# Mutating a minibinder against an archaeal HEPN domain-containing protein

Target sequence: MRQIKTFEEYIQRGIIKKISRDNQRAKSLIIESERKMNSLKEKLEKISIKNENANDFVEYCYDIMMIRIRAKLLLEGYSSSGQGAHEAEVSYTKHLGLNDNDIQFLDQIRYYRNGILYYGTQLDKEYAEKVIQFINKIYPKLKNVIK

Starting binder: SFERVWARMERLIQRLSAEEFKEYQQIFVAAARRRGVDPAQMAELDQGPDEAVEEYERLFLEAIDEALAELRRRRQ

A model of the two together, with the target as the first chain:
Amino acid sequence: MRQIKTFEEYIQRGIIKKISRDNQRAKSLIIESERKMNSLKEKLEKISIKNENANDFVEYCYDIMMIRIRAKLLLEGYSSSGQGAHEAEVSYTKHLGLNDNDIQFLDQIRYYRNGILYYGTQLDKEYAEKVIQFINKIYPKLKNVIK
Amino acid sequence: SFERVWARMERLIQRLSAEEFKEYQQIFVAAARRRGVDPAQMAELDQGPDEAVEEYERLFLEAIDEALAELRRRRQ
């Protein structure tokens, strides 16, 4: 069974590069992610999740999580680019305390989000609910505030 | 992983109009399914052995080529 590679393997492949820490850009991404997370909470108070809007919730949750991961990478002096950048960013979450099951689920969300974009995939309400539960569970870990 | 497939699709989104890309998507999904690979199942397909995943990727890339050829034929 194929597993996502380690973060160090993506460094060896040149997909992740060591750079000077970019605290200013990281701060901008943190502000954006927090604004989006607050907006998500507001949407969930006002709008029921349905099959018809499931894709929007999954995409929005995915974007929030990836923005936060990228912010953390910039704070630690890494950048990602090129083919496999999103996969490499997902791999970094092990360093943020995600277990293998959570990393696998985040990577599955990446596949389904690409399906929305490239193939017109339609996800259902049940999957969107799982993704929302997931982001609420792991968002503190993506902030690296849990010890 | 299917990164080569996604890279091709990203370039197509940039080249094709929204209308053309939507038509292309329908042709691509059908072409992939005829080859026995369903784009909706890519996450599951990527869990297989490396040799199988390489074959699935080849089949998706062939489906892209077929879909582009068919799109061009329809627009002549």
């Amino acid at each position: 069974m194929r597993q996502i590679k380690t973060f160090e393997e993506y460094i060896q492949r040149g997909i992740i590069k060591k750079i000077s820490r970019d605290n200013q850009r990281a701060k901008s991404l943190i502000i954006e992610s927090e604004r989006k997370m607050n907006s998500l909470k507001e949407k969930l108070e006002k709008i029921s999740i349905k099959n018809e809007n499931a894709n929007d919730f999954v995409e929005y949750c995915y974007d929030i999580m990836m923005i936060r991961i990228r912010a953390k990478l910039l704070l630690e002096g890494y950048s990602s680019s090129g083919q496999g950048a999103h996969e490499a960013e997902v791999s970094y979450t092990k360093h943020l305390g995600l277990n293998d099951n959570d990393i696998q689920f985040l990577d599955q969300i990446r596949y389904y989000r690409n399906g929305i974009l490239y193939y017109g995939t339609q996800l259902d309400k049940e999957y969107a609910e799982k993704v929302i539960q997931f982001i609420n569970k792991i968002y503190p870990k993506l902030k690296n505030v849990i010890k | 992983s299917f990164e080569r497939v996604w890279a091709r699709m990203e370039r197509l989104i940039q080249r094709l109009s929204a209308e053309e890309f939507k038509e292309y998507q329908q042709i691509f999904v059908a072409a992939a399914r005829r080859r026995g690979v369903d784009p909706a199942q890519m996450a599951e397909l990527d869990q297989g052995p490396d040799e199988a995943v390489e074959e699935y990727e080849r089949l998706f890339l062939e489906a892209i080529d077929e879909a582009l050829a068919e799109l061009r034929r329809r627009r002549q």

Every structure and outcome here is predicted by a model, not measured in an experiment.

## Candidate 1: V5→A

Binder V5, in helix 1, grazes target Y119. What happens to predicted binding with V5→A?

Result: Predicted binding falls sharply, so the starting design remains the baseline. No reliable pose emerges, and valine's faint contact does not explain the loss.

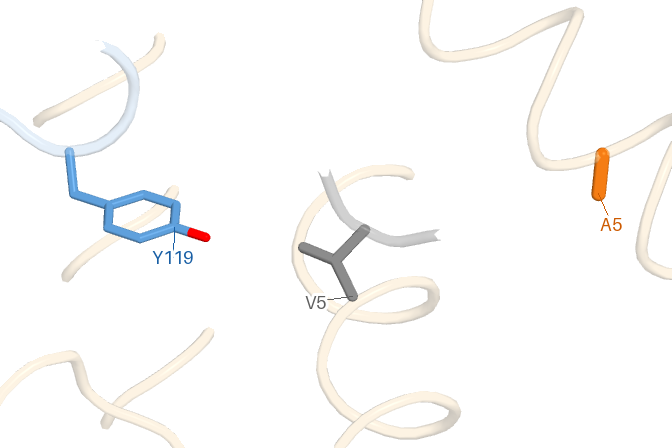
V5→A overlaid on the earlier pose near target Y119, with the old side chain gray, the new one orange and the target blue. Here and below, any dashes link polar atoms that lie close in one sampled model; the text counts only contacts that most of the models share.

## Candidate 2: R4→T

Binder R4, in helix 1, has no lasting target contact. Does R4→T gain or lose predicted affinity?

Result: It loses much of its predicted affinity and is dropped. The binder cannot be placed confidently. Contacts offer no explanation, though branched threonine may destabilize the helix.

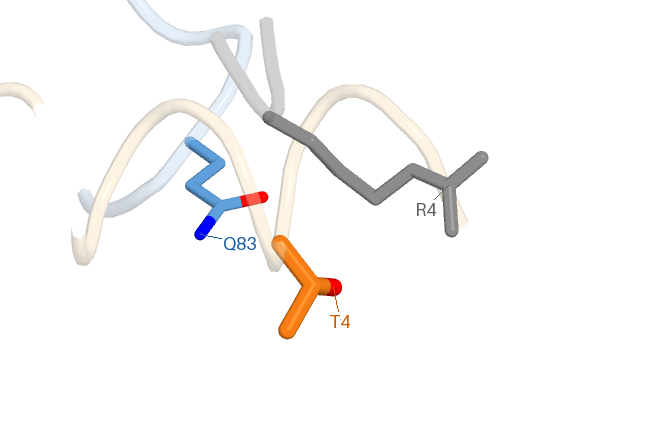
R4→T overlaid on the earlier pose near target Q83.

## Candidate 3: P39→I

Binder P39, in a loop, rests against target Y119. Would P39→I make the binder better?

Result: Probably not; it looks far worse and is discarded. Its pose is uncertain. Proline's rigidity may shape the loop to meet the tyrosine.

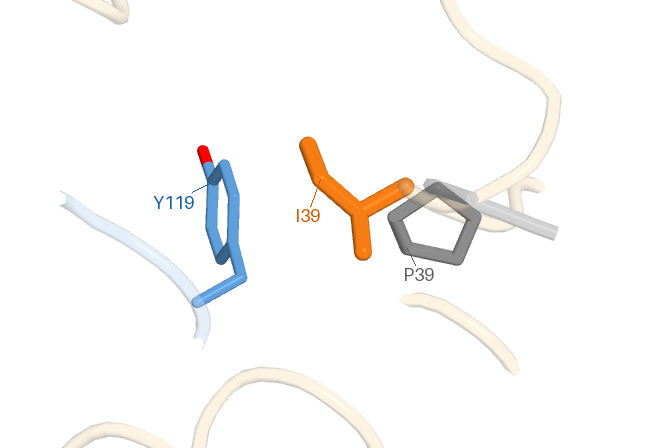
P39→I beside target Y119.

## Candidate 4: V5→A/E10→M/M42→Q/D50→N

In binder helix 1, V5 brushes target Y119 and E10 brushes Y118. Binder M42 (helix 3) lies against target Y111 and Y119, while D50 (helix 4) forms a salt bridge with target R2. Are these mutations expected to compromise binding?

Result: Yes, predicted binding is severely compromised, and the baseline stands. No dependable pose is found. V5→A is damaging alone, so the others' effects remain unclear.

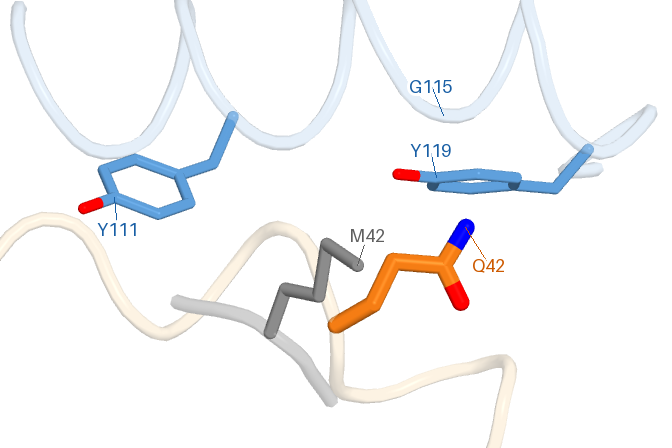
M42→Q overlaid on the earlier pose near target Y111, G115 and Y119.

## Candidate 5: A40→S

Binder A40, in a loop, skims target Y112. With A40→S, does the modelled binder hold on any differently?

Result: Not really; its predicted hold is about the same, and alanine stays. Serine makes no persistent contact, suggesting a peripheral position.

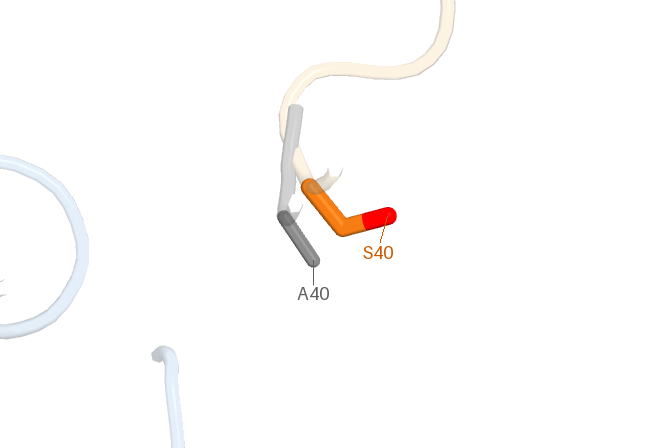
A40→S, with no target residue close enough to draw.

## Candidate 6: W6→L

Binder W6, in helix 1, nestles against target R110, Y111, N114 and Y118 and hydrogen-bonds to Y119. Does W6→L give better predicted affinity than the baseline?

Result: No, predicted affinity is far poorer, and leucine is rejected. There is no convincing pose. Leucine probably cannot replace a broad aromatic face among these tyrosines.

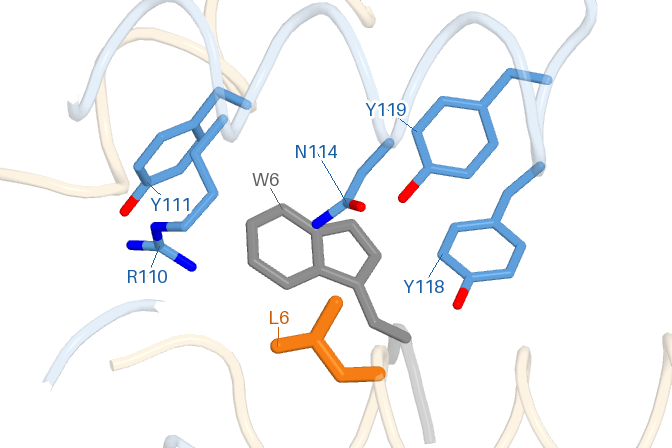
W6→L overlaid on the earlier pose among target R110, Y111, N114, Y118 and Y119.

## Candidate 7: D46→N

Binder D46, in helix 3, forms a salt bridge with target R2 and both touches and hydrogen-bonds to target Y111. What does D46→N do to predicted binding?

Result: Predicted binding increases greatly, making this the baseline. Asparagine keeps both Y111 interactions without the salt bridge. A neutral amide may cost less to shield from water beside the ring than a carboxylate does.

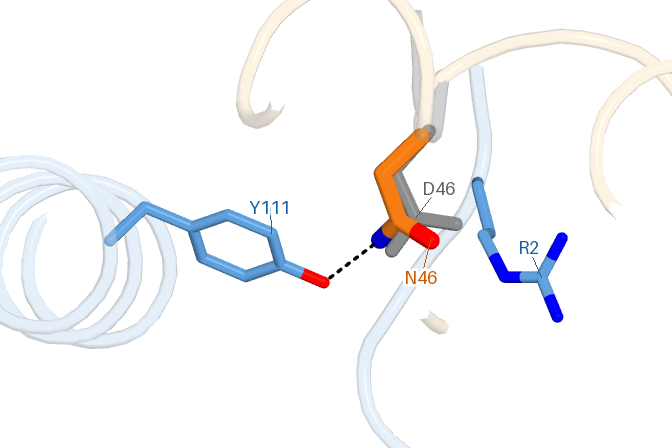
D46→N beside target R2 and Y111.

## Candidate 8: M9→S

Binder M9, in helix 1, leans on target Y118. Does M9→S gain or lose predicted affinity?

Result: It loses predicted affinity heavily, and the baseline is unchanged. The pose is unresolved. With these neighbours, shortening the side chain may leave Y118 poorly covered.

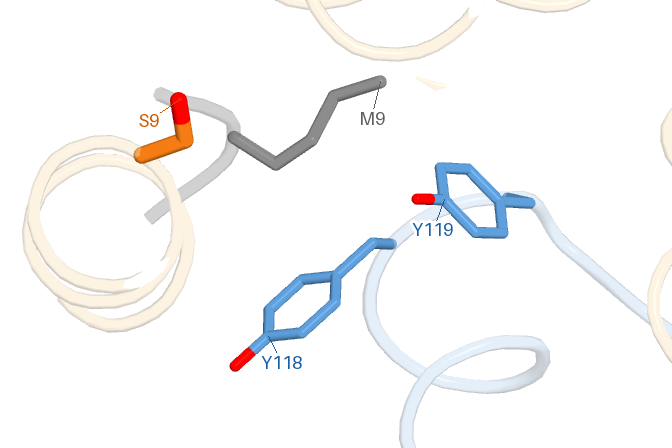
M9→S beside target Y118 and Y119.

## Candidate 9: W6→F/M9→S/E10→D/I13→R

In binder helix 1, W6 contacts target R110, Y111, N114, Y118 and Y119. Binder M9, E10 and I13 all meet target Y118, with E10 hydrogen-bonding to it and I13 also reaching target L117. Would these mutations make the binder better?

Result: Probably, yes; this becomes the baseline. Binder F6 retains target Y111, N114 and Y118, while binder S9, D10 and R13 all touch Y118, D10 keeping the hydrogen bond. Binder E3 gains contact with target E87.

No single mutation can be credited. M9→S is damaging alone yet accommodated here, perhaps because its new neighbours change how the helix fits around Y118.

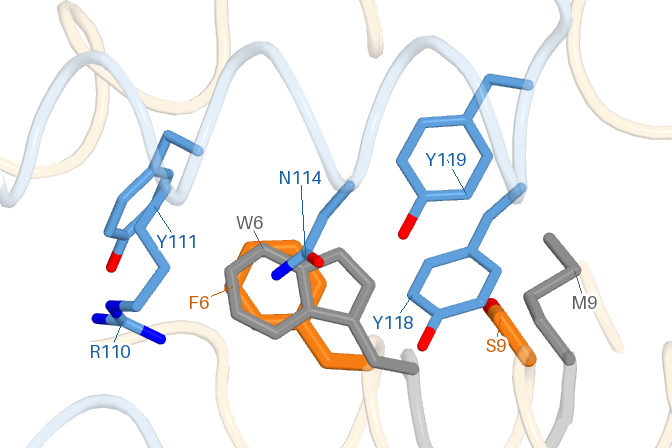
W6→F/M9→S among target R110, Y111, N114, Y118 and Y119.

## Candidate 10: R4→F/S9→V/D10→Q/F28→P

In binder helix 1, R4 now grazes target Q83, while S9 touches target Y118 and D10 hydrogen-bonds to it. Binder F28 (helix 2) presses against target Y119. Do these mutations compromise predicted binding?

Result: Yes, predicted binding is badly compromised, and none is kept. No trustworthy pose remains. Proline may disrupt helix 2 while removing an aromatic contact, but its effect is not isolated.

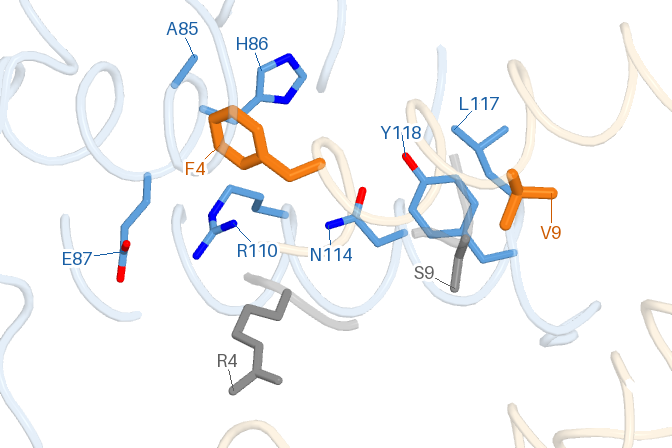
R4→F/S9→V overlaid on the earlier pose near target residues including E87, R110, N114 and Y118.

## Candidate 11: F2→V

Binder F2, in the loop before helix 1, sits against target Y111. With F2→V, does the modelled binder hold on differently?

Result: Yes, its predicted hold weakens, so phenylalanine stays. Valine still meets Y111, and binder F6 gains target Y119. However, binder E3 loses target G84 and E87, and binder M42 loses Y111. The larger ring may help seat the surrounding interface.

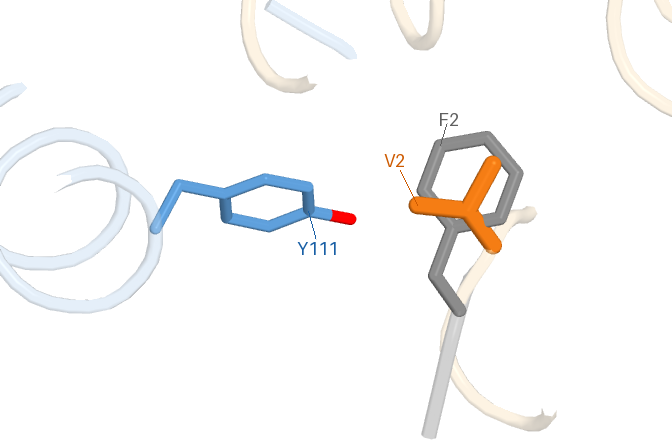
F2→V beside target Y111.

## Candidate 12: N46→Y

Binder N46, in helix 3, touches and hydrogen-bonds to target Y111, and its backbone hydrogen-bonds to target R2. Does N46→Y give better predicted affinity than the baseline?

Result: No, predicted affinity is poorer, and asparagine stays. Tyrosine keeps the backbone bond and lies against R2 and Y111, but loses the Y111 hydrogen bond. Binder S1 gains a hydrogen bond to target E87, while binder F2 loses Y111. The bulky ring may crowd this site.

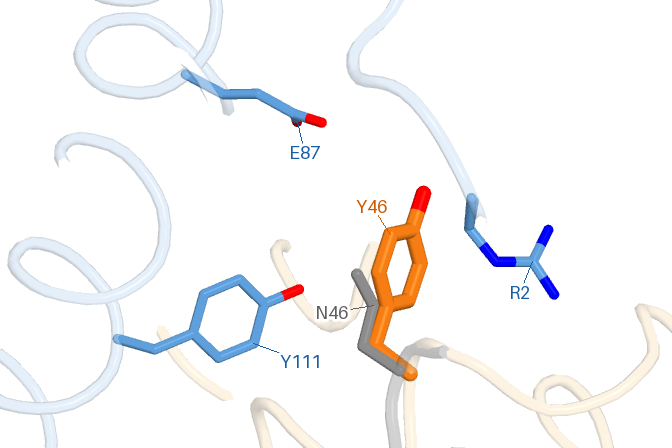
N46→Y near target R2, E87 and Y111.

## Candidate 13: N46→Q

The same binder asparagine links target R2 and Y111. What happens to predicted binding with the longer amide of N46→Q?

Result: Predicted binding stays about level, and the baseline stands. Glutamine keeps the R2 backbone bond and Y111 packing without the Y111 hydrogen bond. Modest size and neutrality may therefore matter more than that bond.

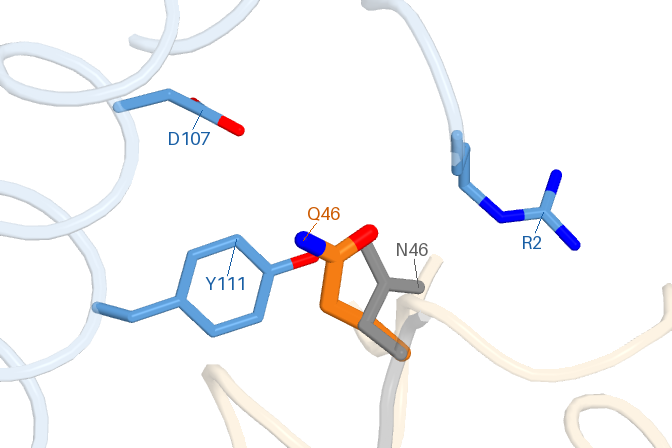
N46→Q near target R2, D107 and Y111.

## Candidate 14: V5→L/F6→H/D10→E/Q47→L

In binder helix 1, V5 brushes target Y119, F6 meets target Y111, N114 and Y118, and D10 hydrogen-bonds to Y118. Binder Q47 (helix 3) touches target M1 and hydrogen-bonds to target R2's backbone. Does this candidate gain or lose predicted affinity?

Result: It loses a great deal of predicted affinity and is set aside. Binder L5 and H6 rest against Y119, and E10 keeps the Y118 bond. H6 hydrogen-bonds to N114 but leaves Y111, while L47 only skims M1 and R2. Binder N46 loses its R2 bond, and binder E3 loses target E87. Loosening at Y111 and R2 may outweigh the gains, though no mutation can be singled out.

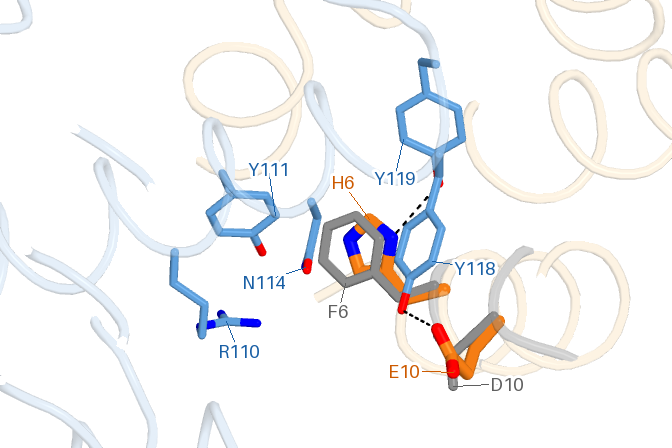
F6→H/D10→E among target R110, Y111, N114, Y118 and Y119.

## Candidate 15: R13→K/F21→L/A40→M/A43→E

Binder R13 (helix 1) and F21 (helix 2) contact target Y118. Binder A40 (loop) grazes target Y112 and T121, and A43 (helix 3) abuts target Y111. Would these mutations make the binder better?

Result: Probably not; it looks far worse and is dropped. No pose is reliable. Losing a ring near Y118 or forcing a charge against Y111 could each contribute.

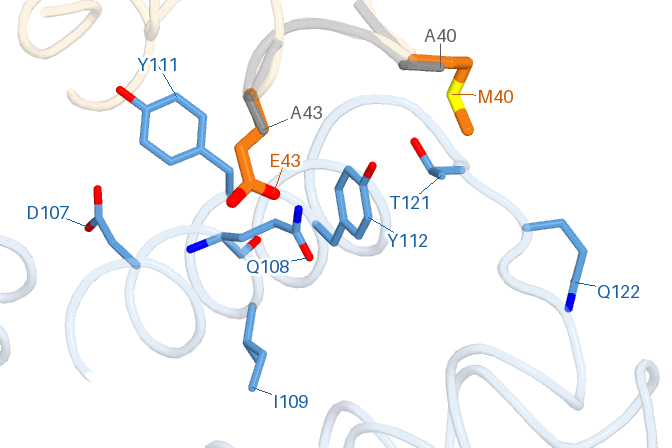
A40→M/A43→E overlaid on the earlier pose near target residues including Q108, Y111, Y112 and T121.

## Candidate 16: F6→Y

Binder F6, in helix 1, fits against target Y111, N114 and Y118. Does F6→Y compromise predicted binding?

Result: Yes, predicted binding is compromised, and phenylalanine stays. Tyrosine keeps those contacts and adds target Y119, but binder F2 and M42 lose Y111, and binder E3 loses target E87. Accommodating the hydroxyl may shift the neighbouring packing.

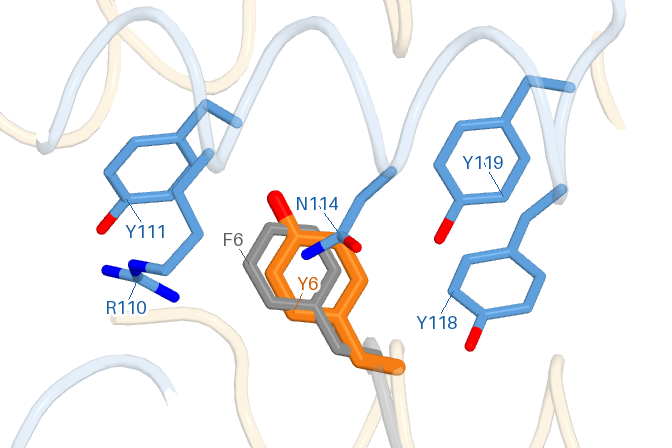
F6→Y among target R110, Y111, N114, Y118 and Y119.

## Final design: W6→F/M9→S/E10→D/I13→R/D46→N

Candidate 9, which inherits D46→N, is the best overall and is predicted to bind far better than the start.

Final binder: SFERVFARSDRLRQRLSAEEFKEYQQIFVAAARRRGVDPAQMAELNQGPDEAVEEYERLFLEAIDEALAELRRRRQ

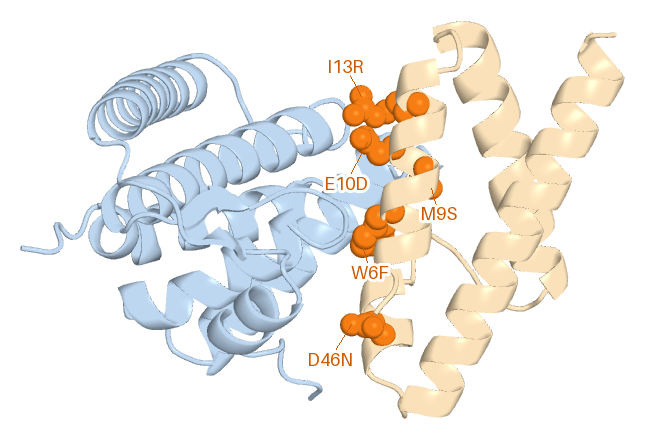
The final complex, with the target pale blue, the binder pale orange and the mutated side chains as orange spheres.

## What this target wants

The predictions favor a binder that surrounds target Y111, Y118 and Y119. Binder F2, F6, M42 and small A43 supply nonpolar packing for Y111, best joined by a neutral amide at 46. Binder F28, rigid P39 and M42 cover Y119. Around Y118, they favor binder rings F6 and F21 with S9, hydrogen-bonding D10 and R13 as a set.

Polar contacts complete the modelled interface: binder E3 and D50 form salt bridges with target R110 and R2, respectively, and binder positions 46 to 48 hydrogen-bond to R2.

The predictions disfavor leucine or tyrosine at binder position 6, aspartate or tyrosine at 46, valine at 2, isoleucine at 39, and M9→S alone. They also warn against R4→T and V5→A: a residue with little target contact is not necessarily free to change.